A tryptophan, its broad ring set on a β-strand, is the landmark of this site on D-aminoacyl-tRNA deacylase, the target of a 79-residue minibinder. Every verdict on binding below comes from a computed assessment of the interface, and the structures too are modelled rather than measured.

Target: MRALVQRVSRARCTVNGEVTGAIGTGLVVLLGVSARDEAADADWMARKLSGLRIFPDSERLMNRDVLEAGGAALVVPQFTLFGDVARGRRPEFLEAARPERAEPLFERFCQALAATGVQVQRGVFRAHMEVELVNDGPVTIWVESPGREVAPPPAAARGDAAPRTSG

Starting binder: GEPNPIIIGNEDSELPITLIMRDKDGKEYNVVIFKKDGEVRVEVYDAETNEPAEDIEVDKTVEDDGTKMIIVYDKEDRQ

Computed backbone of the complex, before any changes:
């Protein structure tokens, strides 16, 4: 899962002239879902972005996360982060998820981000969206979720993984 | 308002992802994200002159959990 994150003083998403989401101070999150992403990637990304220390403290140092800044997030689904590749020969690594797979994971990301306490506004899946923002800084961050190229060893050693007492 | 970040593919053939970043003073930058030698790189240009943006810092970091991030920010926001 990929995110292109902009620190903003304001942003809004419009579809057909109607506002679908608007925020003041916070994050604009352009979210790309790959064909290989799973719910764990959405949960990981939400936790990562909510904890990004990119907001200024009283000394103008980037020491605060979005919650500490009292900010919100505007989440925009963006297939182009994986490319409308005009000639992708190796689309497997860079290929966007199909809509039926991407939409549940976009939804999962929004839910996971809201569960951290961040106020979440969003665009409309598969709509032509116009996003207006004022980058506050500017600050722009590219984030990619780990562990999609080579699966870590499954907990196959969990052959002894009959649940142990949590004590 | 109308500016959208535009992302144009990320093929291994170095087709860039390009977005427009606007600061609080309305100055625009082109942020180009591409792969070279299997590594994600970012270059920032003044959108008017197409010359490298001298007031923008690009930092590549590795978090404690192994996450690779690329942060683009104004040099006045030194860390």
């Amino acid at each position: 899962m990929r995110a292109l994150v902009q620190r903003v003083s304001r942003a809004r998403c419009t579809v057909n002239g109607e506002v679908t989401g608007a925020i003041g101070t916070g994050l604009v999150v352009l979210l790309g879902v790959s064909a290989r992403d799973e719910a764990a990637d959405a949960d990981w990304m939400a936790r990562k972005l909510s904890g990004l220390r990119i907001f200024p403290d009283s000394e103008r140092l980037m020491n605060r996360d979005v919650l500490e800044a009292g900010g919100a997030a505007l989440v925009v689904p963006q297939f182009t982060l994986f490319g409308d590749v005009a000639r992708g020969r190796r689309p497997e690594f860079l290929e966007a998820a199909r809509p039926e797979r991407a939409e549940p994971l976009f939804e999962r990301f929004c839910q996971a981000l809201a569960a951290t306490g961040v106020q979440v506004q969003r665009g409309v899946f598969r709509a032509h969206m116009e996003v207006e923002l004022v980058n506050d800084g500017p600050v722009t961050i590219w984030v990619e979720s780990p562990g999609r190229e080579v699966a870590p060893p499954p907990a196959a050693a969990r052959g002894d993984a009959a649940p142990r007492t949590s004590g | 308002g109308e500016p959208n970040p535009i992302i144009i593919g990320n093929e291994d053939s170095e087709l860039p992802i390009t977005l427009i970043m606007r600061d609080k003073d309305g100055k625009e930058y082109n942020v180009v994200i591409f792969k070279k030698d299997g590594e994600v790189r970012v270059e920032v240009y003044d959108a008017e002159t197409n010359e490298p943006a001298e007031d923008i810092e690009v930092d590549k970091t590795v978090e404690d959990d192994g996450t690779k991030m690329i942060i683009v920010y104004d040099k006045e926001d030194r860390q």

That tryptophan is the target's W142. The binder's I33 and V40 rest against it, while binder strand 6 pairs with the target backbone from P138 to W142. Each round makes one or more swaps in the parent, the best design so far, and is judged against it.

Could K35→R, in binder strand 3, cost the binder some of its grip on the target?

Prediction: No, the grip stays about as before. K35 lies near the target's R2, a charge of the same sign. Arginine, in a shifted pose, only grazes the target's E144. Keeping the positive charge seems to settle little, and the parent stands.

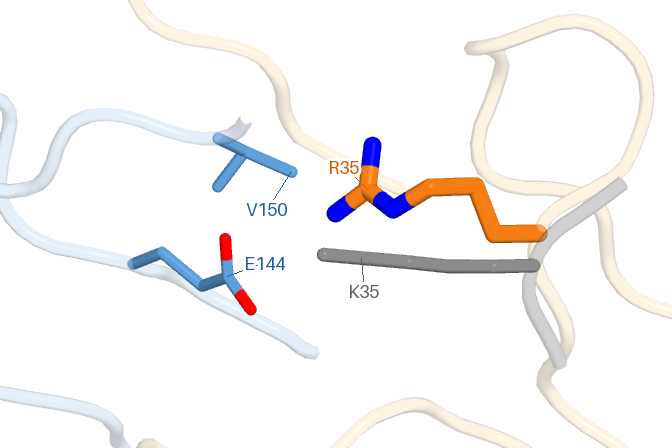
K35→R near target E144 and V150, with the old binder laid onto the new pose; the old side chain is gray, the new one orange and the target's residues blue. Only one of the repeated predictions is pictured each time, with dashes for its possible hydrogen bonds; only those that persist from model to model count as bonds in the text.

Would you judge T67→Y, in binder strand 6, a gain or a loss for binding?

Prediction: Seemingly a loss. T67 fits against W44 and K48 on a target helix, whereas the tyrosine variant finds no dependable placement. Its ring may be too large for the space threonine occupies. The swap is dropped.

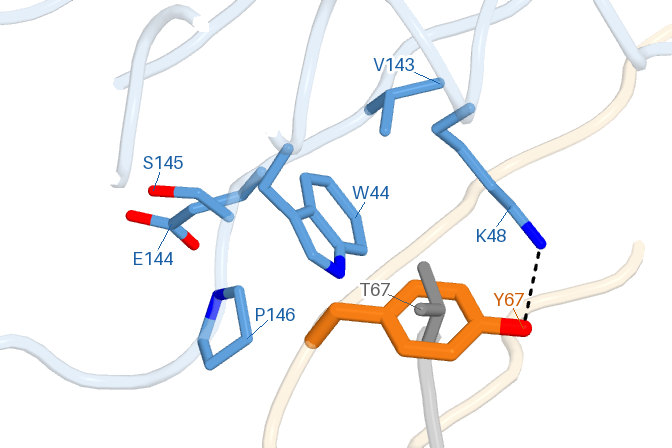
T67→Y with target W44, K48 and V143 through P146.

How does M69→E, on the same strand, change affinity for the target?

Prediction: Probably lowers it. M69 nestles against the target's L52 and V143; with glutamate, the binder's position becomes uncertain. Burying a carboxylate among hydrophobic side chains is costly, which likely explains the result. Methionine stays.

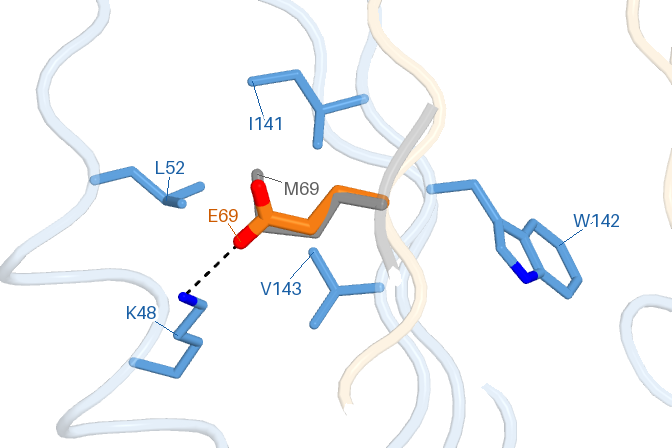
M69→E with target K48, L52 and I141 through V143.

Does the variant with N10→D in a binder loop and I71→F in strand 6 represent an improvement in binding?

Prediction: Yes, an improvement. N10 has no lasting contact, and aspartate just brushes the target's R126, A127 and H128. F71 leans on the target's I141, as isoleucine does.

The broader change is a shift in pose. Binder I6 and I8 gain backbone hydrogen bonds to target V131 and M129 respectively, and I8 also meets target V76. In exchange, binder T67 leaves target K48, and binder M69 leaves target L52. The new pairing along binder strand 1 plausibly outweighs these losses, though neither swap can be credited alone. Both pass into the new parent.

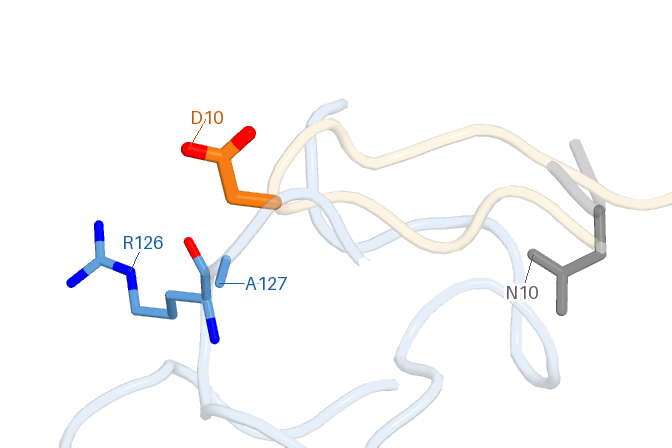
N10→D near target R126 and A127, with the old binder laid onto the new pose.

Can you explain what D10→L, together with L19→K in binder strand 2, does to binding?

Prediction: It impairs binding severely. In the parent, D10 skims the target's R126 to H128, and L19 sits against the target's L4. The variant has no trustworthy pose. A charge in place of that leucine pairing is a reasonable suspect, but the loop swap may contribute too. Neither is kept.

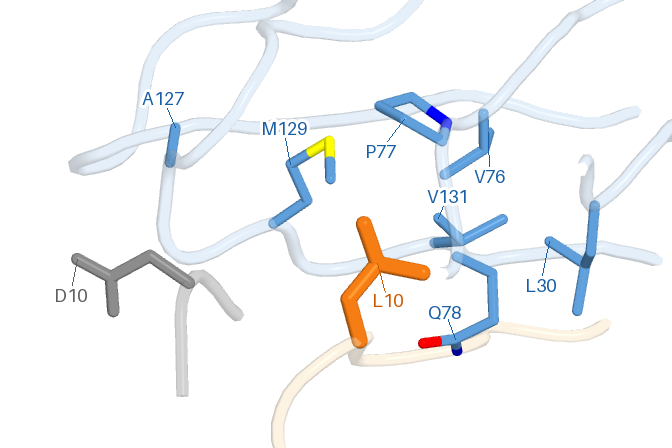
D10→L near target V76 through Q78, A127 and M129, with the variant laid onto the earlier design's pose.

Could E63→Q, in binder strand 5, weaken the binder's hold?

Prediction: Yes, the hold loosens. E63 forms a salt bridge with the target's K48, which glutamine hardly reaches. The two side chains are nearly the same size, so the missing negative charge is the likely cause. Glutamate remains.

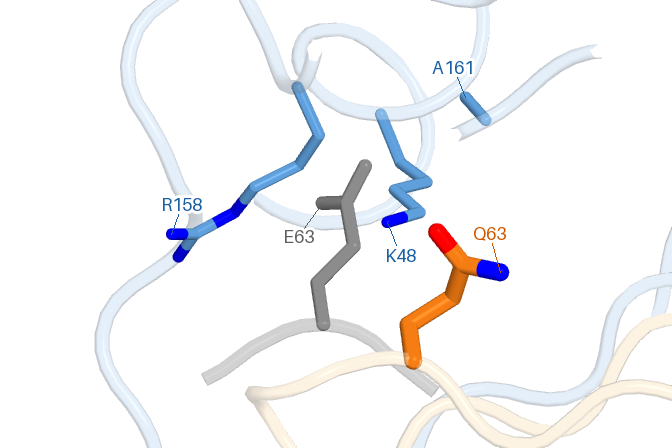
E63→Q with target K48, R158 and A161.

In your view, is M69→W with I70→Q, both in binder strand 6, a gain or a loss?

Prediction: Seemingly a heavy loss. The parent's M69 now contacts target K48 and V143, while its I70 lies against target W142 and hydrogen-bonds to it through the backbone. The variant cannot be placed with confidence. Tryptophan may crowd one face of the strand, and glutamine may cover the target's ring poorly on the other, but their effects cannot be separated. Both are discarded.

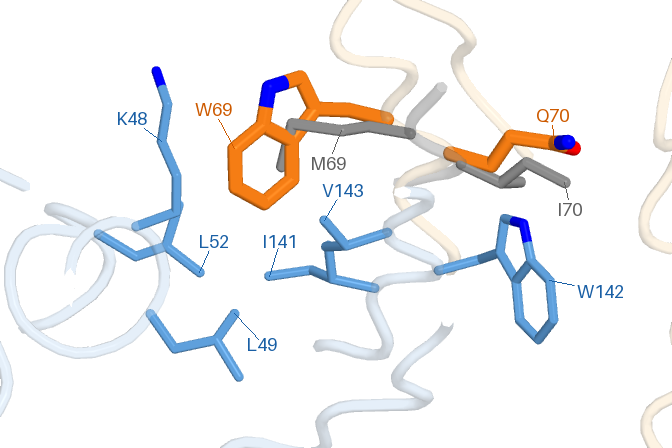
M69→W and I70→Q with target K48, L49, L52 and I141 through W142 to V143.

How does D77→E, in the binder's C-terminal loop, change affinity?

Prediction: Probably raises it. Aspartate makes only glancing contact with target M62 and G137. Glutamate forms a salt bridge with target R7 and settles against G137 and V139, suggesting that one extra methylene supplies the needed reach.

Nearby, binder Y73 gains contact with target V139, and binder D74 gains a backbone hydrogen bond to target P138. Binder M21 and D23 lose their contacts with target N135 and P138 respectively. E77 joins the parent.

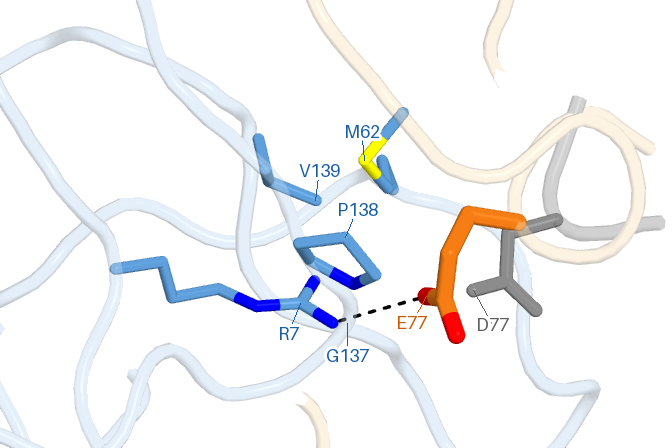
D77→E with target R7, M62 and G137 through V139.

Is E14→I, in the loop between binder strands 1 and 2, an improvement in binding?

Prediction: Yes, an improvement. Glutamate scarcely meets the target's T80, G83 and V85. Isoleucine packs against these and against P91 and F93, while binder L15 gains a backbone hydrogen bond to target G83. This largely nonpolar patch presumably welcomes a hydrocarbon side chain more than a charged one. I14 is carried forward.

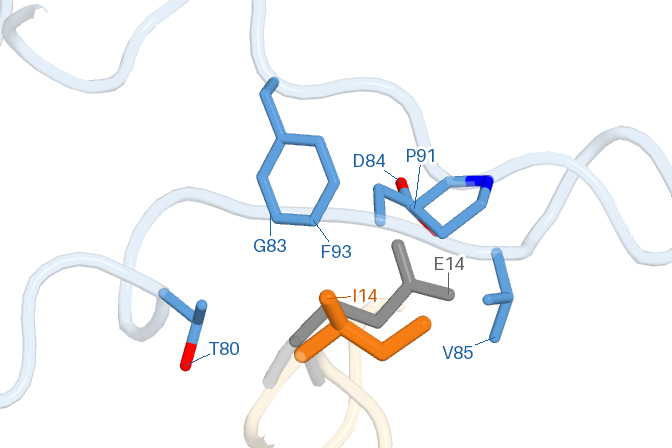
E14→I with target T80, G83 through V85, P91 and F93.

What does Q79→R, at the binder's C-terminus, do to binding?

Prediction: It enhances binding. Glutamine merely brushes target L61, whereas arginine lies against target M62 and R164. With another arginine as a partner, the benefit seems more likely to come from packing a long side chain than from charge attraction. The variant becomes the parent.

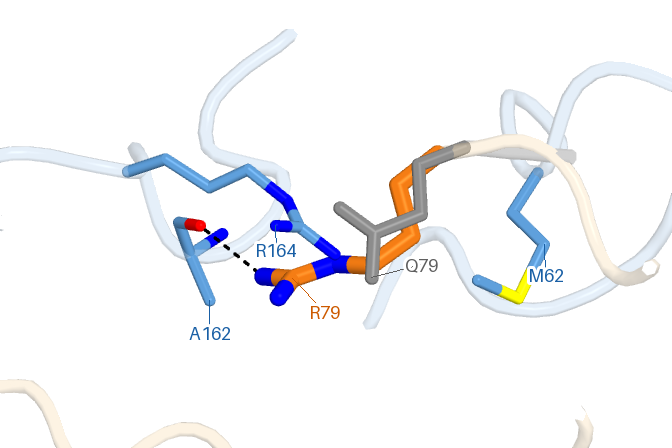
Q79→R with target M62, A162 and R164.

Could I6→V, in binder strand 1, cost the binder some of its grip?

Prediction: Yes, the grip loosens sharply. Valine keeps the backbone hydrogen bond to target V131, but its neighbours lose contacts: binder P5 with target E130, I7 with H128, and I8 with M129. Binder I14 picks up contact with target T80 and P91, which is not enough to compensate. Though valine is only one carbon smaller, that carbon may help seat the whole strand. Isoleucine stays.

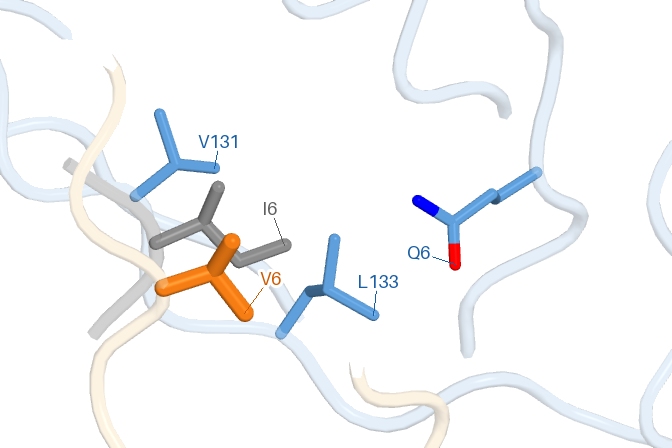
I6→V with target Q6, V131 and L133.

Would you call V72→G, in binder strand 6, a gain or a loss?

Prediction: Seemingly a large loss. V72 meets the target's T140 through both packing and a backbone hydrogen bond, and with glycine no reliable pose emerges. Glycine removes the side chain and makes the backbone more flexible, probably undermining the strand pairing. The parent is unchanged.

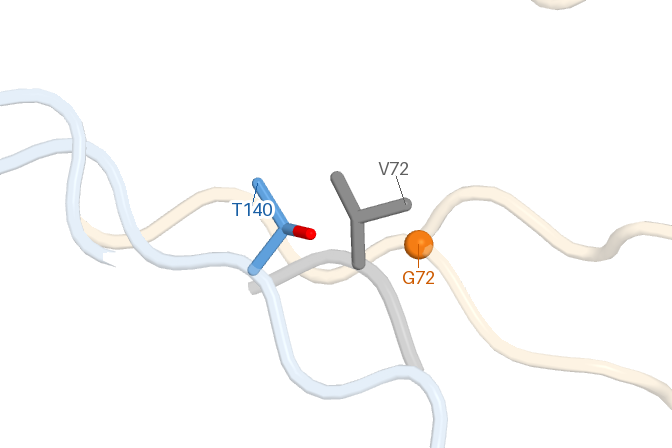
V72→G with target T140.

How does R22→W, in binder strand 2, change affinity?

Prediction: Probably lowers it greatly. R22 hydrogen-bonds to the target's N135, backbone to backbone, and the variant's placement is uncertain. Tryptophan could in principle make the same bond, so the contacts do not explain the drop, though its bulk may interfere. Arginine is retained.

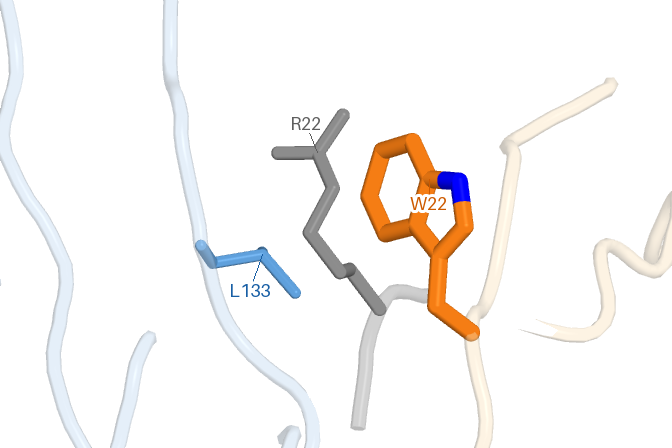
R22→W with target L133.

Does Y73→W, in binder strand 6, represent an improvement in binding?

Prediction: No, a major regression. Tyrosine rests on target V139, and tryptophan reaches M62 as well. However, the pose shifts and the region around binder strand 1 pays for it: P5 and I7 lose target E130 and H128, and I6 loses its backbone bond to target V131. The larger ring appears to buy a local contact at the expense of distant ones. Tyrosine stays.

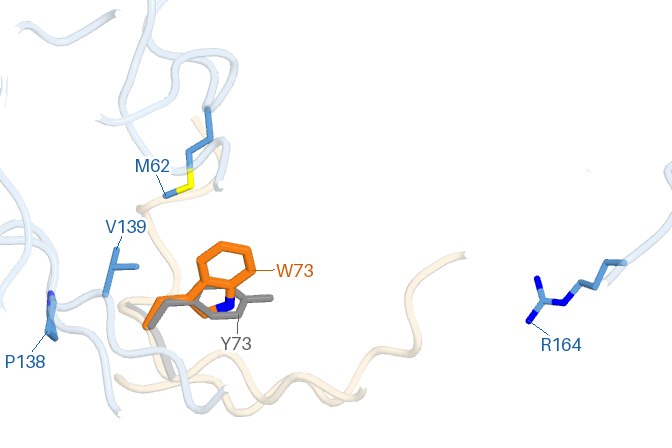
Y73→W with target M62, P138, V139 and R164.

Can you explain what D10→E, in the binder loop after strand 1, does to binding?

Prediction: It leaves binding essentially unchanged. In this parent D10 has no persistent partner. Glutamate reaches the target's R126, but by packing rather than through a salt bridge, and that seems to add little. D10 remains.

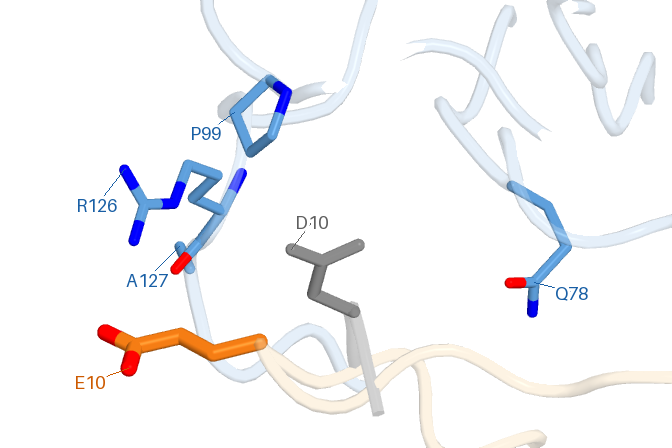
D10→E with target Q78, P99, R126 and A127.

Could I70→K, in binder strand 6, weaken the hold on the target?

Prediction: Yes, the hold loosens drastically. I70 covers the target's W142 and pairs with its backbone, while the lysine variant has no convincing pose. A branched hydrophobic residue likely suits both the strand and the ring better than a flexible, charged one. This agrees with the earlier loss involving glutamine here, and the swap is dropped.

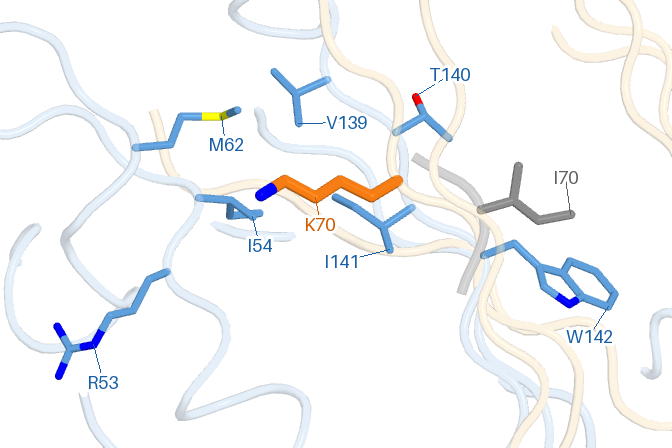
I70→K near target R53, I54, M62 and V139 through W142, with the variant laid onto the earlier design's pose.

The best design overall carries N10→D, E14→I, I71→F, D77→E and Q79→R. It is predicted to bind far better than the starting binder, and its interface is modelled with confidence.

Final binder: GEPNPIIIGDEDSILPITLIMRDKDGKEYNVVIFKKDGEVRVEVYDAETNEPAEDIEVDKTVEDDGTKMIFVYDKEERR

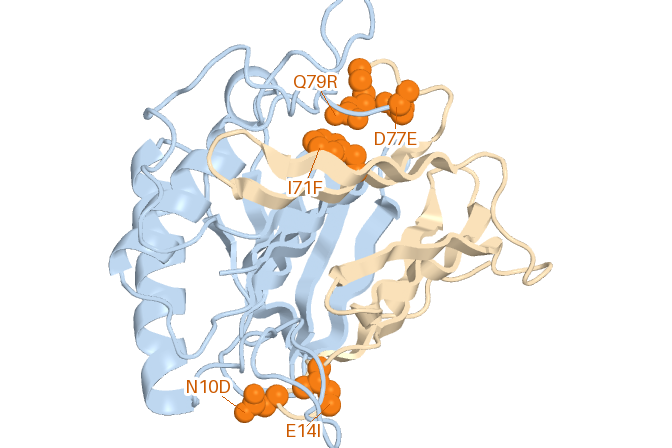
The whole final complex, with the target pale blue, the binder pale orange and the side chains that differ from the start as orange spheres.

For this target, the predictions favor a binder that pairs with two stretches of backbone at once. Binder positions 68, 70, 72 and 74 bond to target E144, W142, T140 and P138, while binder positions 6 and 8 bond to target V131 and M129. Binder R22 adds a backbone link to target N135.

Along these strands, the predictions favor well-fitted, mostly hydrophobic side chains on the binder: isoleucine at 6 and 70, methionine at 69, valine at 72, tyrosine at 73 and a small threonine at 67. F71 and L19 belong to the best design, though neither is tested alone. Around the edges, they favor glutamates at binder positions 63 and 77 for target K48 and R7, and arginine at 79. Isoleucine at 14 is also preferred, although its packing is not a steady feature of the final model. Binder positions 10 and 35 tolerate the conservative swaps tried.

The predictions argue against a charge at binder position 69 or 70, a smaller side chain at 6 or 72, and a bulkier ring at 22, 67 or 73. An added contact is not expected to help if it pulls either paired strand away from the target.